Biochemist: The target is calpastatin, with this sequence: MNPEDGIERFISAQQDTYARALEEIRSGRKQSHWMWFVFPQIRGLGFTDYNVYFGLKDLDEAREYLNDPVLGKRLVEVSQAVLGLNGKTALEIFGKPDQRKLRSCMTLFSRIADADPVFGKVLQKYYGGILDEKTISILGTQN

The starting minibinder is: QSKIEELEDQVLDHYDEAIMGKLGRDAFRDAIVKLLSKELGISEEELNKKFPKKKTKDEKEIEKLAKEIIKEIRKLQ

In silico complex, binder last:
């Protein structure tokens, strides 16, 4: 796996998994292994091979991801599905460690100008509006 | 988040990748030995004795090892 594959790496990974990921979220419980590429986070938070490979390099790559007509639409759709759940915590929906990865993903995409408000709304609903400090720190070192 | 909780999360990340990538128990075990040696300062020799190799791709065996490792990490609190 080559981390310089661009956003096509997400298209490839999601081809056979996105529909199942969306169904699991809508049912209120993540059950299979798709977090790295359905809710991507900034590079530098995880050091396993998949965390490195699917880590977004910087805010520009996150913007490219969100601007992609397939990936951007899917991220908004699946984030709206998370927002629409009732009566469950992020830990109950995603489990460890993925409940923290959701916060990191929503933090990253909330920093994109003109981003869909869903990312901030998920942060507000499940994390009290508190951003992932490690994500913010990494983005700050890239300016 | 405590150092122990971060370590548990990293173990679970390695576990998920081993399952998704069909890497086998020893690949998961070897990654964890390196992780624990780095983060806790325990020698790889000592970790190899505590978590010996067992060549298999049986996902139940990988899950069993992951639970064993998590239990041992929690004892360090």
């Amino acid at each position: 796996m080559n981390p310089e594959d661009g956003i096509e790496r997400f298209i490839s990974a999601q081809q056979d998994t996105y529909a199942r990921a969306l169904e699991e979220i809508r049912s209120g419980r993540k059950q299979s292994h798709w977090m790295w590429f359905v809710f991507p986070q900034i590079r530098g938070l995880g050091f396993t091979d998949y965390n490195v490979y699917f880590g977004l390099k910087d805010l520009d790559e996150a913007r490219e991801y969100l601007n992609d007509p397939v990936l951007g639409k899917r991220l908004v759709e699946v984030s709206q599905a998370v927002l629409g759940l009732n009566g469950k915590t992020a830990l109950e929906i995603f489990g460890k460690p993925d409940q923290r990865k959701l916060r990191s993903c929503m933090t990253l995409f909330s920093r994109i100008a003109d981003a869909d408000p869903v990312f901030g709304k998920v942060l507000q609903k499940y994390y009290g509006g508190i951003l992932d400090e490690k994500t913010i720190s990494i983005l700050g070192t890239q300016n | 988040q405590s150092k122990i909780e971060e370590l548990e999360d990293q173990v679970l990340d390695h576990y998920d990748e081993a399952i998704m990538g069909k890497l086998g128990r020893d690949a998961f075990r070897d990654a964890i030995v390196k992780l624990l040696s780095k983060e806790l300062g325990i020698s790889e020799e000592e970790l190899n004795k505590k978590f010996p190799k067992k060549k298999t791709k049986d996902e139940k065996e990988i899950e069993k090892l992951a639970k064993e490792i998590i239990k041992e990490i929690r004892k360090l609190q």

Structural biologist: All the structures and binding outcomes we discuss are computed predictions, not measurements.

Biochemist: What does E17Y do to the binder?

Structural biologist: Predicted affinity is lower. The glutamate, in helix 1, hydrogen-bonds to the target's T48 and the backbone of D49 and Y50, and rests against W36. Tyrosine stays in that patch but loses W36 and bonds only to D49. A salt bridge gained between binder E6 and target K134 apparently doesn't compensate.

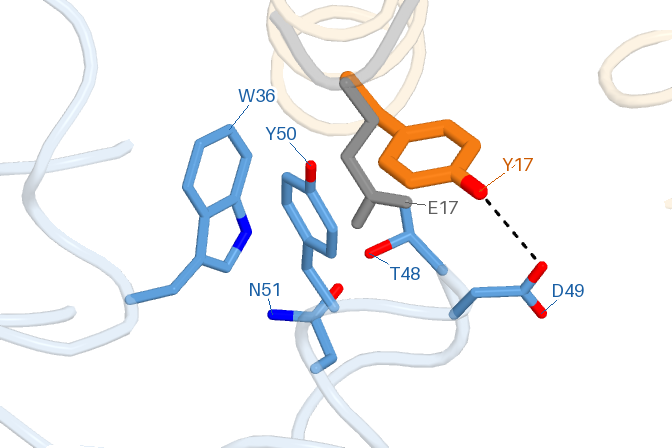
Binder change E17Y beside target W36, T48, D49 and Y50, with the old side chain gray, the new one orange and target residues blue. In every panel, a dashed line is a polar contact in that particular model; a bond that most other predictions lack is treated as absent in the text.

Biochemist: What about D9W, earlier in that helix?

Structural biologist: It ranks lower than the starting template. Tryptophan keeps the contact with target P97 and lies against R100, but a neutral ring cannot reproduce the aspartate's salt bridge to that arginine. Binder D16 also loses its hydrogen bond to target H33, so either loss could matter.

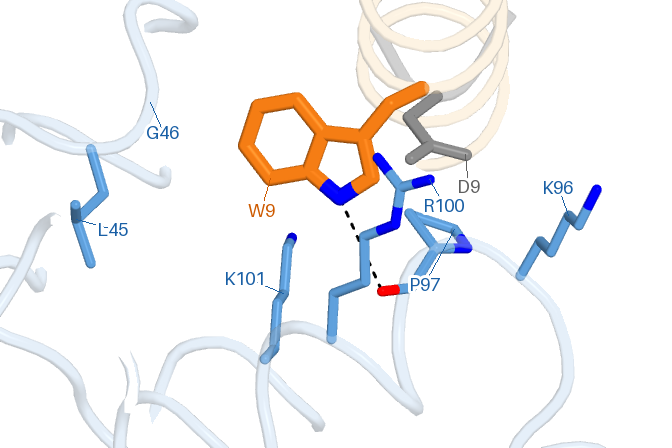
D9W with target P97 and R100.

Biochemist: And D13G?

Structural biologist: That is predicted to impair binding severely. D13, midway along helix 1, forms a salt bridge with target K101 and a hydrogen bond with N51. Glycine has no side chain for either and may also loosen the helix. The binder can't be placed reliably, so its new contacts are unknown.

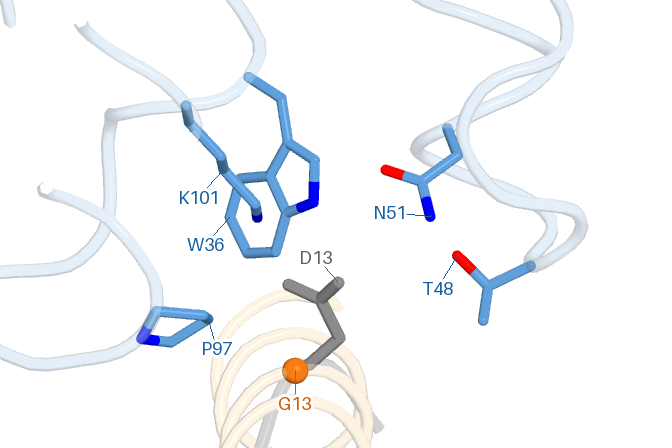
D13G with target W36, N51 and K101.

Biochemist: How does D16Y fare?

Structural biologist: The modelled interface deteriorates. The aspartate touches target H33 and W36 and hydrogen-bonds to H33, though it sits near the similarly charged D98. Tyrosine removes that charge and reaches target P97, but the hydrogen bond disappears, as does binder M20's contact with H33. The ring may be too bulky here.

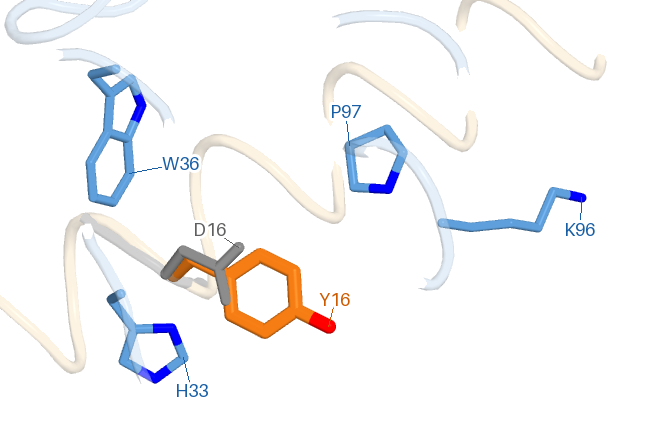
D16Y with target H33, W36 and P97.

Biochemist: Back at position 17, what does E17L give?

Structural biologist: Much lower predicted affinity, with no dependable placement of the binder. Leucine suits a helix, but its side chain cannot accept hydrogen bonds from target T48 or the neighboring backbone, which is probably the trouble.

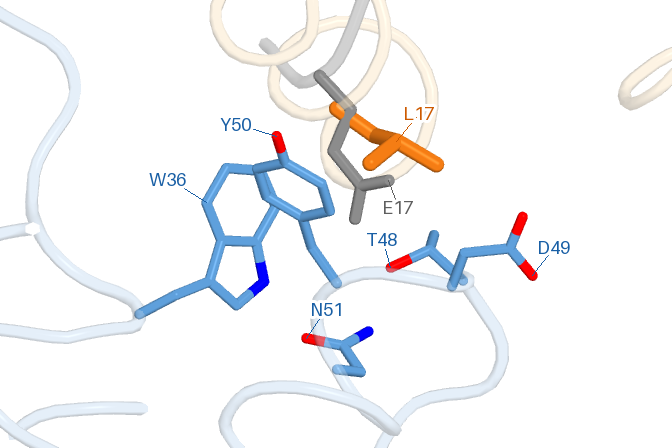
E17L with target T48, D49 and Y50.

Biochemist: And E17F?

Structural biologist: This design ranks far below the template. Phenylalanine lies against target T48, D49 and Y50 with none of glutamate's hydrogen bonds. Binder Q1 also lets go of target R100, and binder D16 of target W36. Covering this patch without bonding to it seems insufficient.

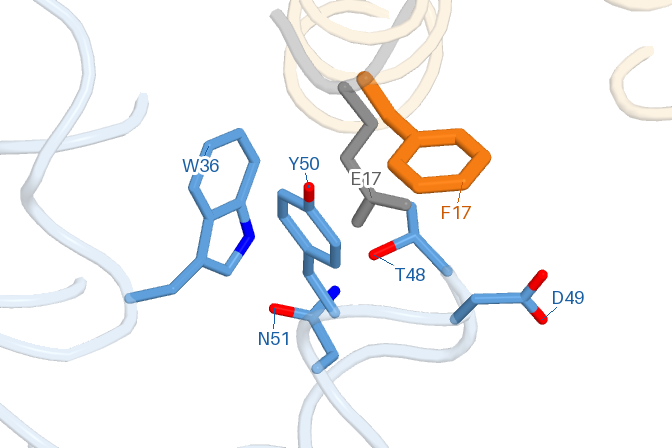
E17F with target W36, T48, D49 and Y50.

Biochemist: What happens with D13I and G21M together?

Structural biologist: The pair is predicted to impair binding greatly. Isoleucine cannot make D13's polar links to target N51 and K101, while methionine adds bulk where glycine only grazed target Y50. The complex is too uncertain to read contacts from, and this design doesn't separate the two effects.

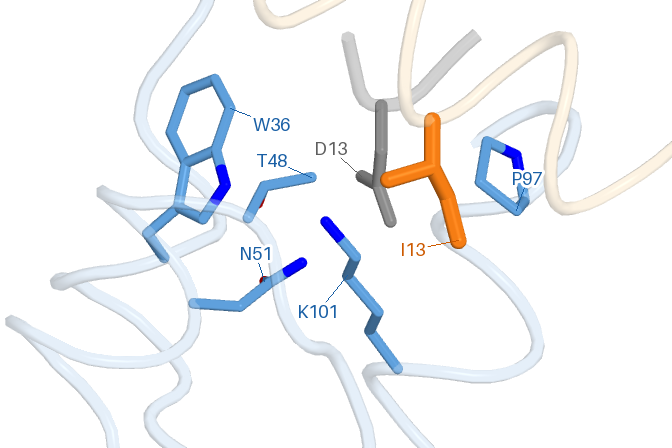
D13I with target W36, N51 and K101.

Biochemist: How about D13E with E17S?

Structural biologist: Predicted affinity is lower. Glutamate at 13 keeps the links to target N51 and K101 and adds a hydrogen bond to W36. Serine at 17 still bonds to target T48 but no longer to the D49 and Y50 backbone. Elsewhere, binder M20's backbone gains a bond to Y50, while binder H14 and D16 lose packing against target T48 and H33, respectively. Serine may be too short, but neither change is isolated.

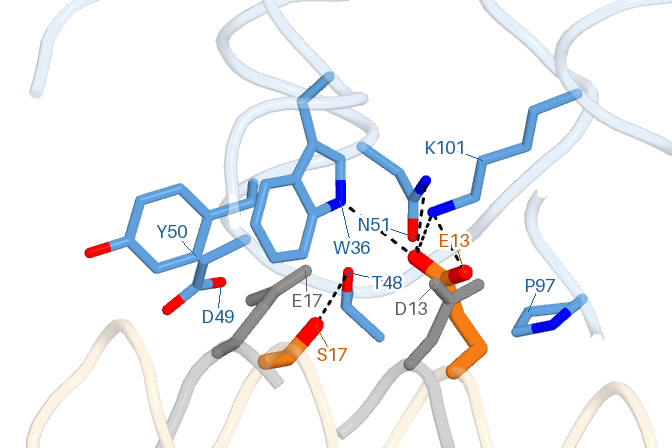
D13E and E17S with target W36, T48, N51 and K101.

Biochemist: What does M20I do?

Structural biologist: The modelled interface improves, and this becomes the template. Methionine, late in helix 1, meets the target's aromatic H33, W36, F37 and Y50. Isoleucine touches all but F37 in this model. Binder D13 now reaches W36, and binder E17 shifts its packing from target T48 to the like-charged D49, losing its bond to the Y50 backbone. Those mixed contacts don't settle the cause, though a less flexible hydrophobic side chain may cost less to hold in place.

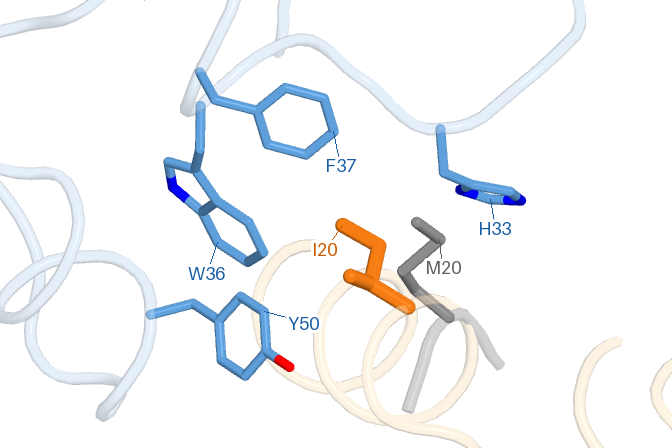
M20I with target H33, W36, F37 and Y50.

Biochemist: And D13I alone, on that template?

Structural biologist: It ranks far lower. Isoleucine touches target W36 and T48, but the K101 salt bridge and N51 hydrogen bond are gone, and binder E17 loses its bond to the target's D49 backbone. So D13I is damaging even without G21M.

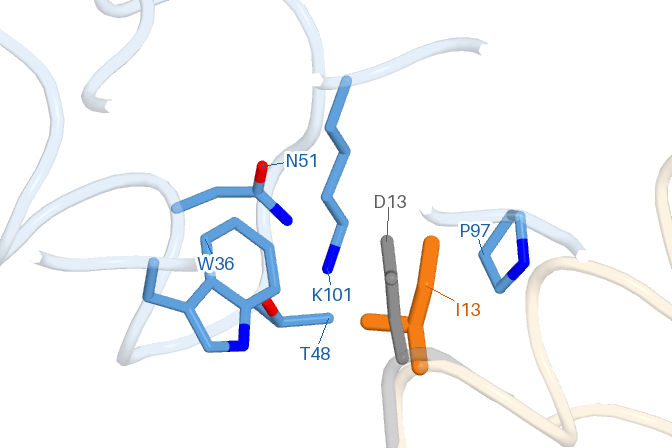
D13I with target W36, T48, N51 and K101.

Biochemist: What about Q1D plus Q10Y?

Structural biologist: Together they are predicted to impair binding. At the binder's N-terminus, glutamine leans on target R100, whereas aspartate finds no lasting partner. In helix 1, tyrosine meets target F47 just as Q10 does. Binder E6 and E8 gain salt bridges to target K134 and K96, but binder E17 loses its hydrogen bond to target T48. I can't assign the drop to either change.

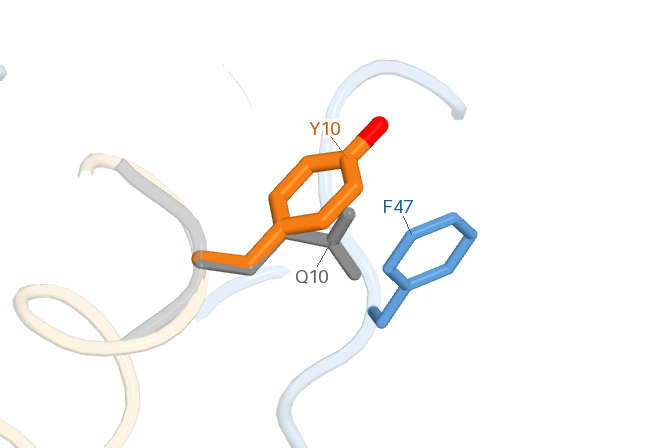
Q10Y with target F47.

Biochemist: How does D16S compare?

Structural biologist: Predicted affinity is higher, so S16 joins I20 in the template. Serine keeps the hydrogen bond to target H33 and fits against both H33 and W36, with no negative charge beside D98. Tyrosine removed that charge too, so the benefit probably depends on easing repulsion while staying small and keeping the bond.

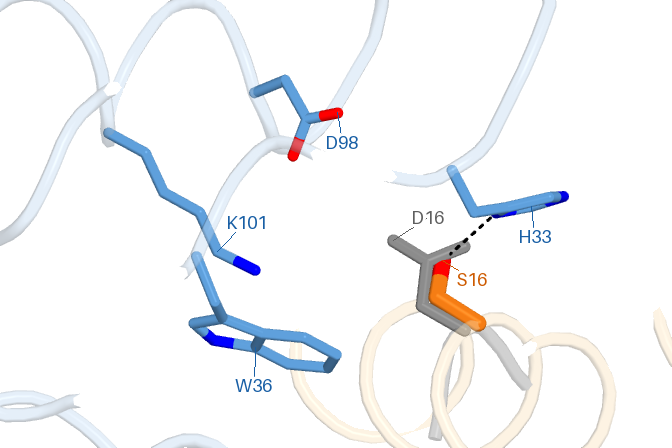
D16S with target H33, W36 and D98.

Biochemist: And I19H, a helical turn along?

Structural biologist: That ranks lower. Both side chains touch target H33, and binder E17 gains contact with target T48, so the contacts don't explain the decline.

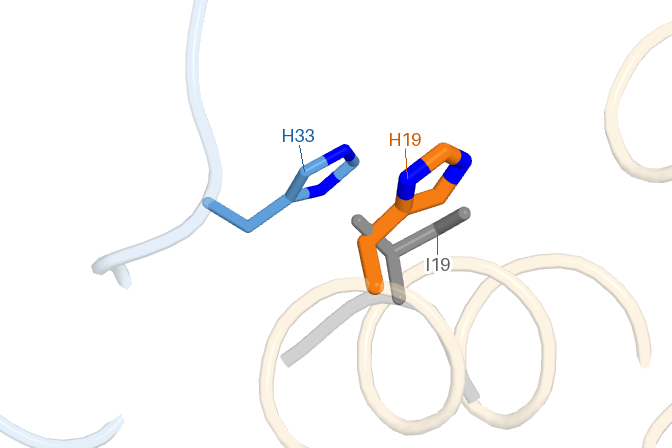
I19H with target H33.

Biochemist: What comes of D13V?

Structural biologist: The modelled interface deteriorates sharply. Valine touches only target T48, giving up aspartate's contacts with W36, N51 and K101. As with glycine and isoleucine, the missing carboxylate is the likely cause.

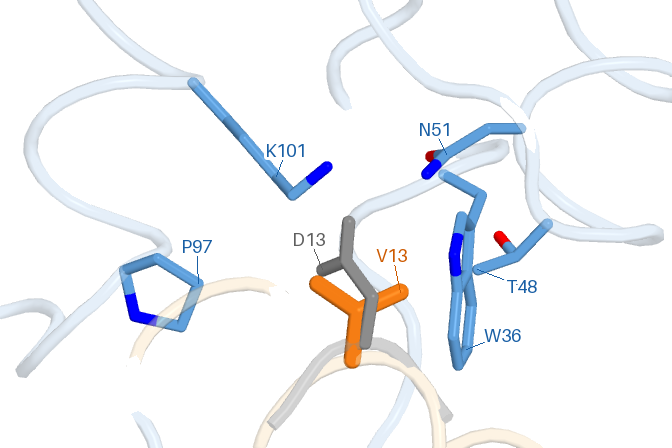
D13V with target W36, T48, N51 and K101.

Biochemist: What about I32V with S37N?

Structural biologist: The pair is predicted to improve binding, and both enter the template. These positions lie in binder helix 2, with no consistent target contact before or after. Binder E17 gains packing against target T48, which could reflect a subtle repositioning, but the contacts offer no direct explanation, and neither change can take the credit alone.

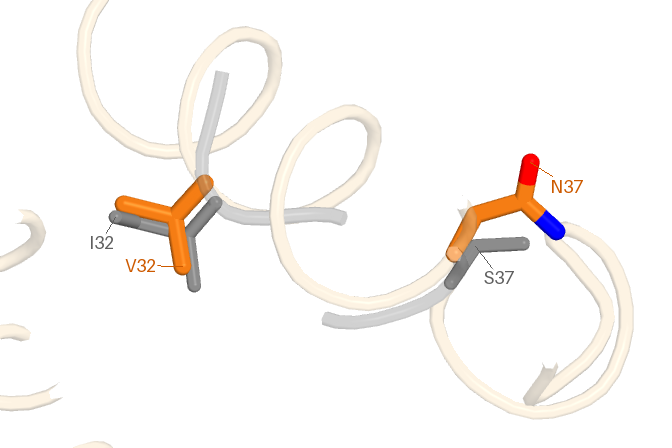
I32V and S37N, with no target residue close enough to draw.

Biochemist: And E17Y on this template?

Structural biologist: Predicted affinity is far lower. Tyrosine touches target D49 and Y50 but loses W36, T48 and all of glutamate's hydrogen bonds. Gains elsewhere, including binder Q1 bonding to target R100 and binder E8 pairing with target K96, don't make up for it. The earlier tyrosine still bonded to D49, which may be why it cost less.

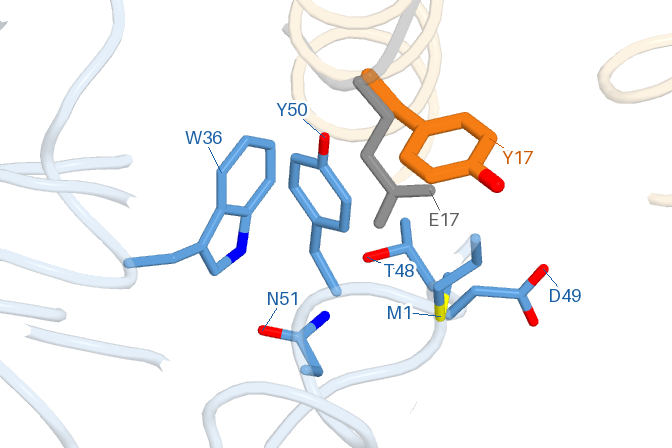
E17Y with target W36, T48, D49 and Y50.

Biochemist: Which design comes out best overall?

Structural biologist: The one carrying D16S, M20I, I32V and S37N. It ranks far higher than the start, and its interface is confidently predicted.

Its sequence is: QSKIEELEDQVLDHYSEAIIGKLGRDAFRDAVVKLLNKELGISEEELNKKFPKKKTKDEKEIEKLAKEIIKEIRKLQ

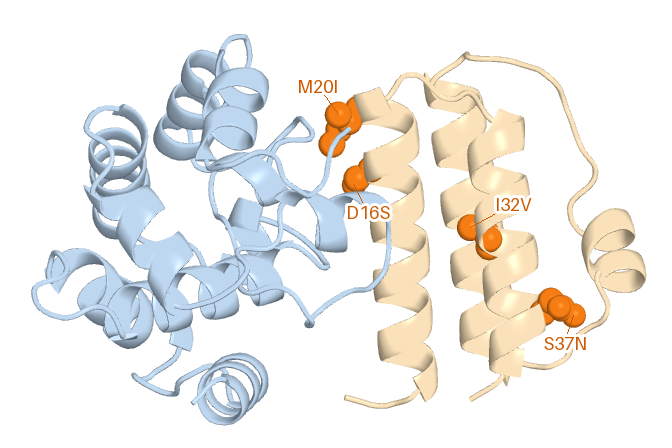
The whole final complex, with the target pale blue, the binder pale orange and side chains that differ from the start as orange spheres.

Biochemist: So what does this target want from a binder?

Structural biologist: The predictions favor a helix with two acidic anchors: D13 for the target's K101 and N51, and E17 for its T48 and the backbone of D49 and Y50. Between them, they favor a small, neutral hydrogen-bonding residue at 16, facing target H33. Isoleucine suits binder position 19, against that histidine, and position 20, which in the best design meets target H33, W36, F37 and Y50. Earlier in the helix, binder D9 pairs with target R100, and binder L12 rests on target K96 and P97, though no design varies that leucine.

They disfavor glycine or branched hydrophobic residues at 13, leucine or aromatic rings at 17, tryptophan at 9, tyrosine at 16 and histidine at 19. At the polar positions, added hydrophobic surface appears a poor trade for well-placed hydrogen bonds and salt bridges.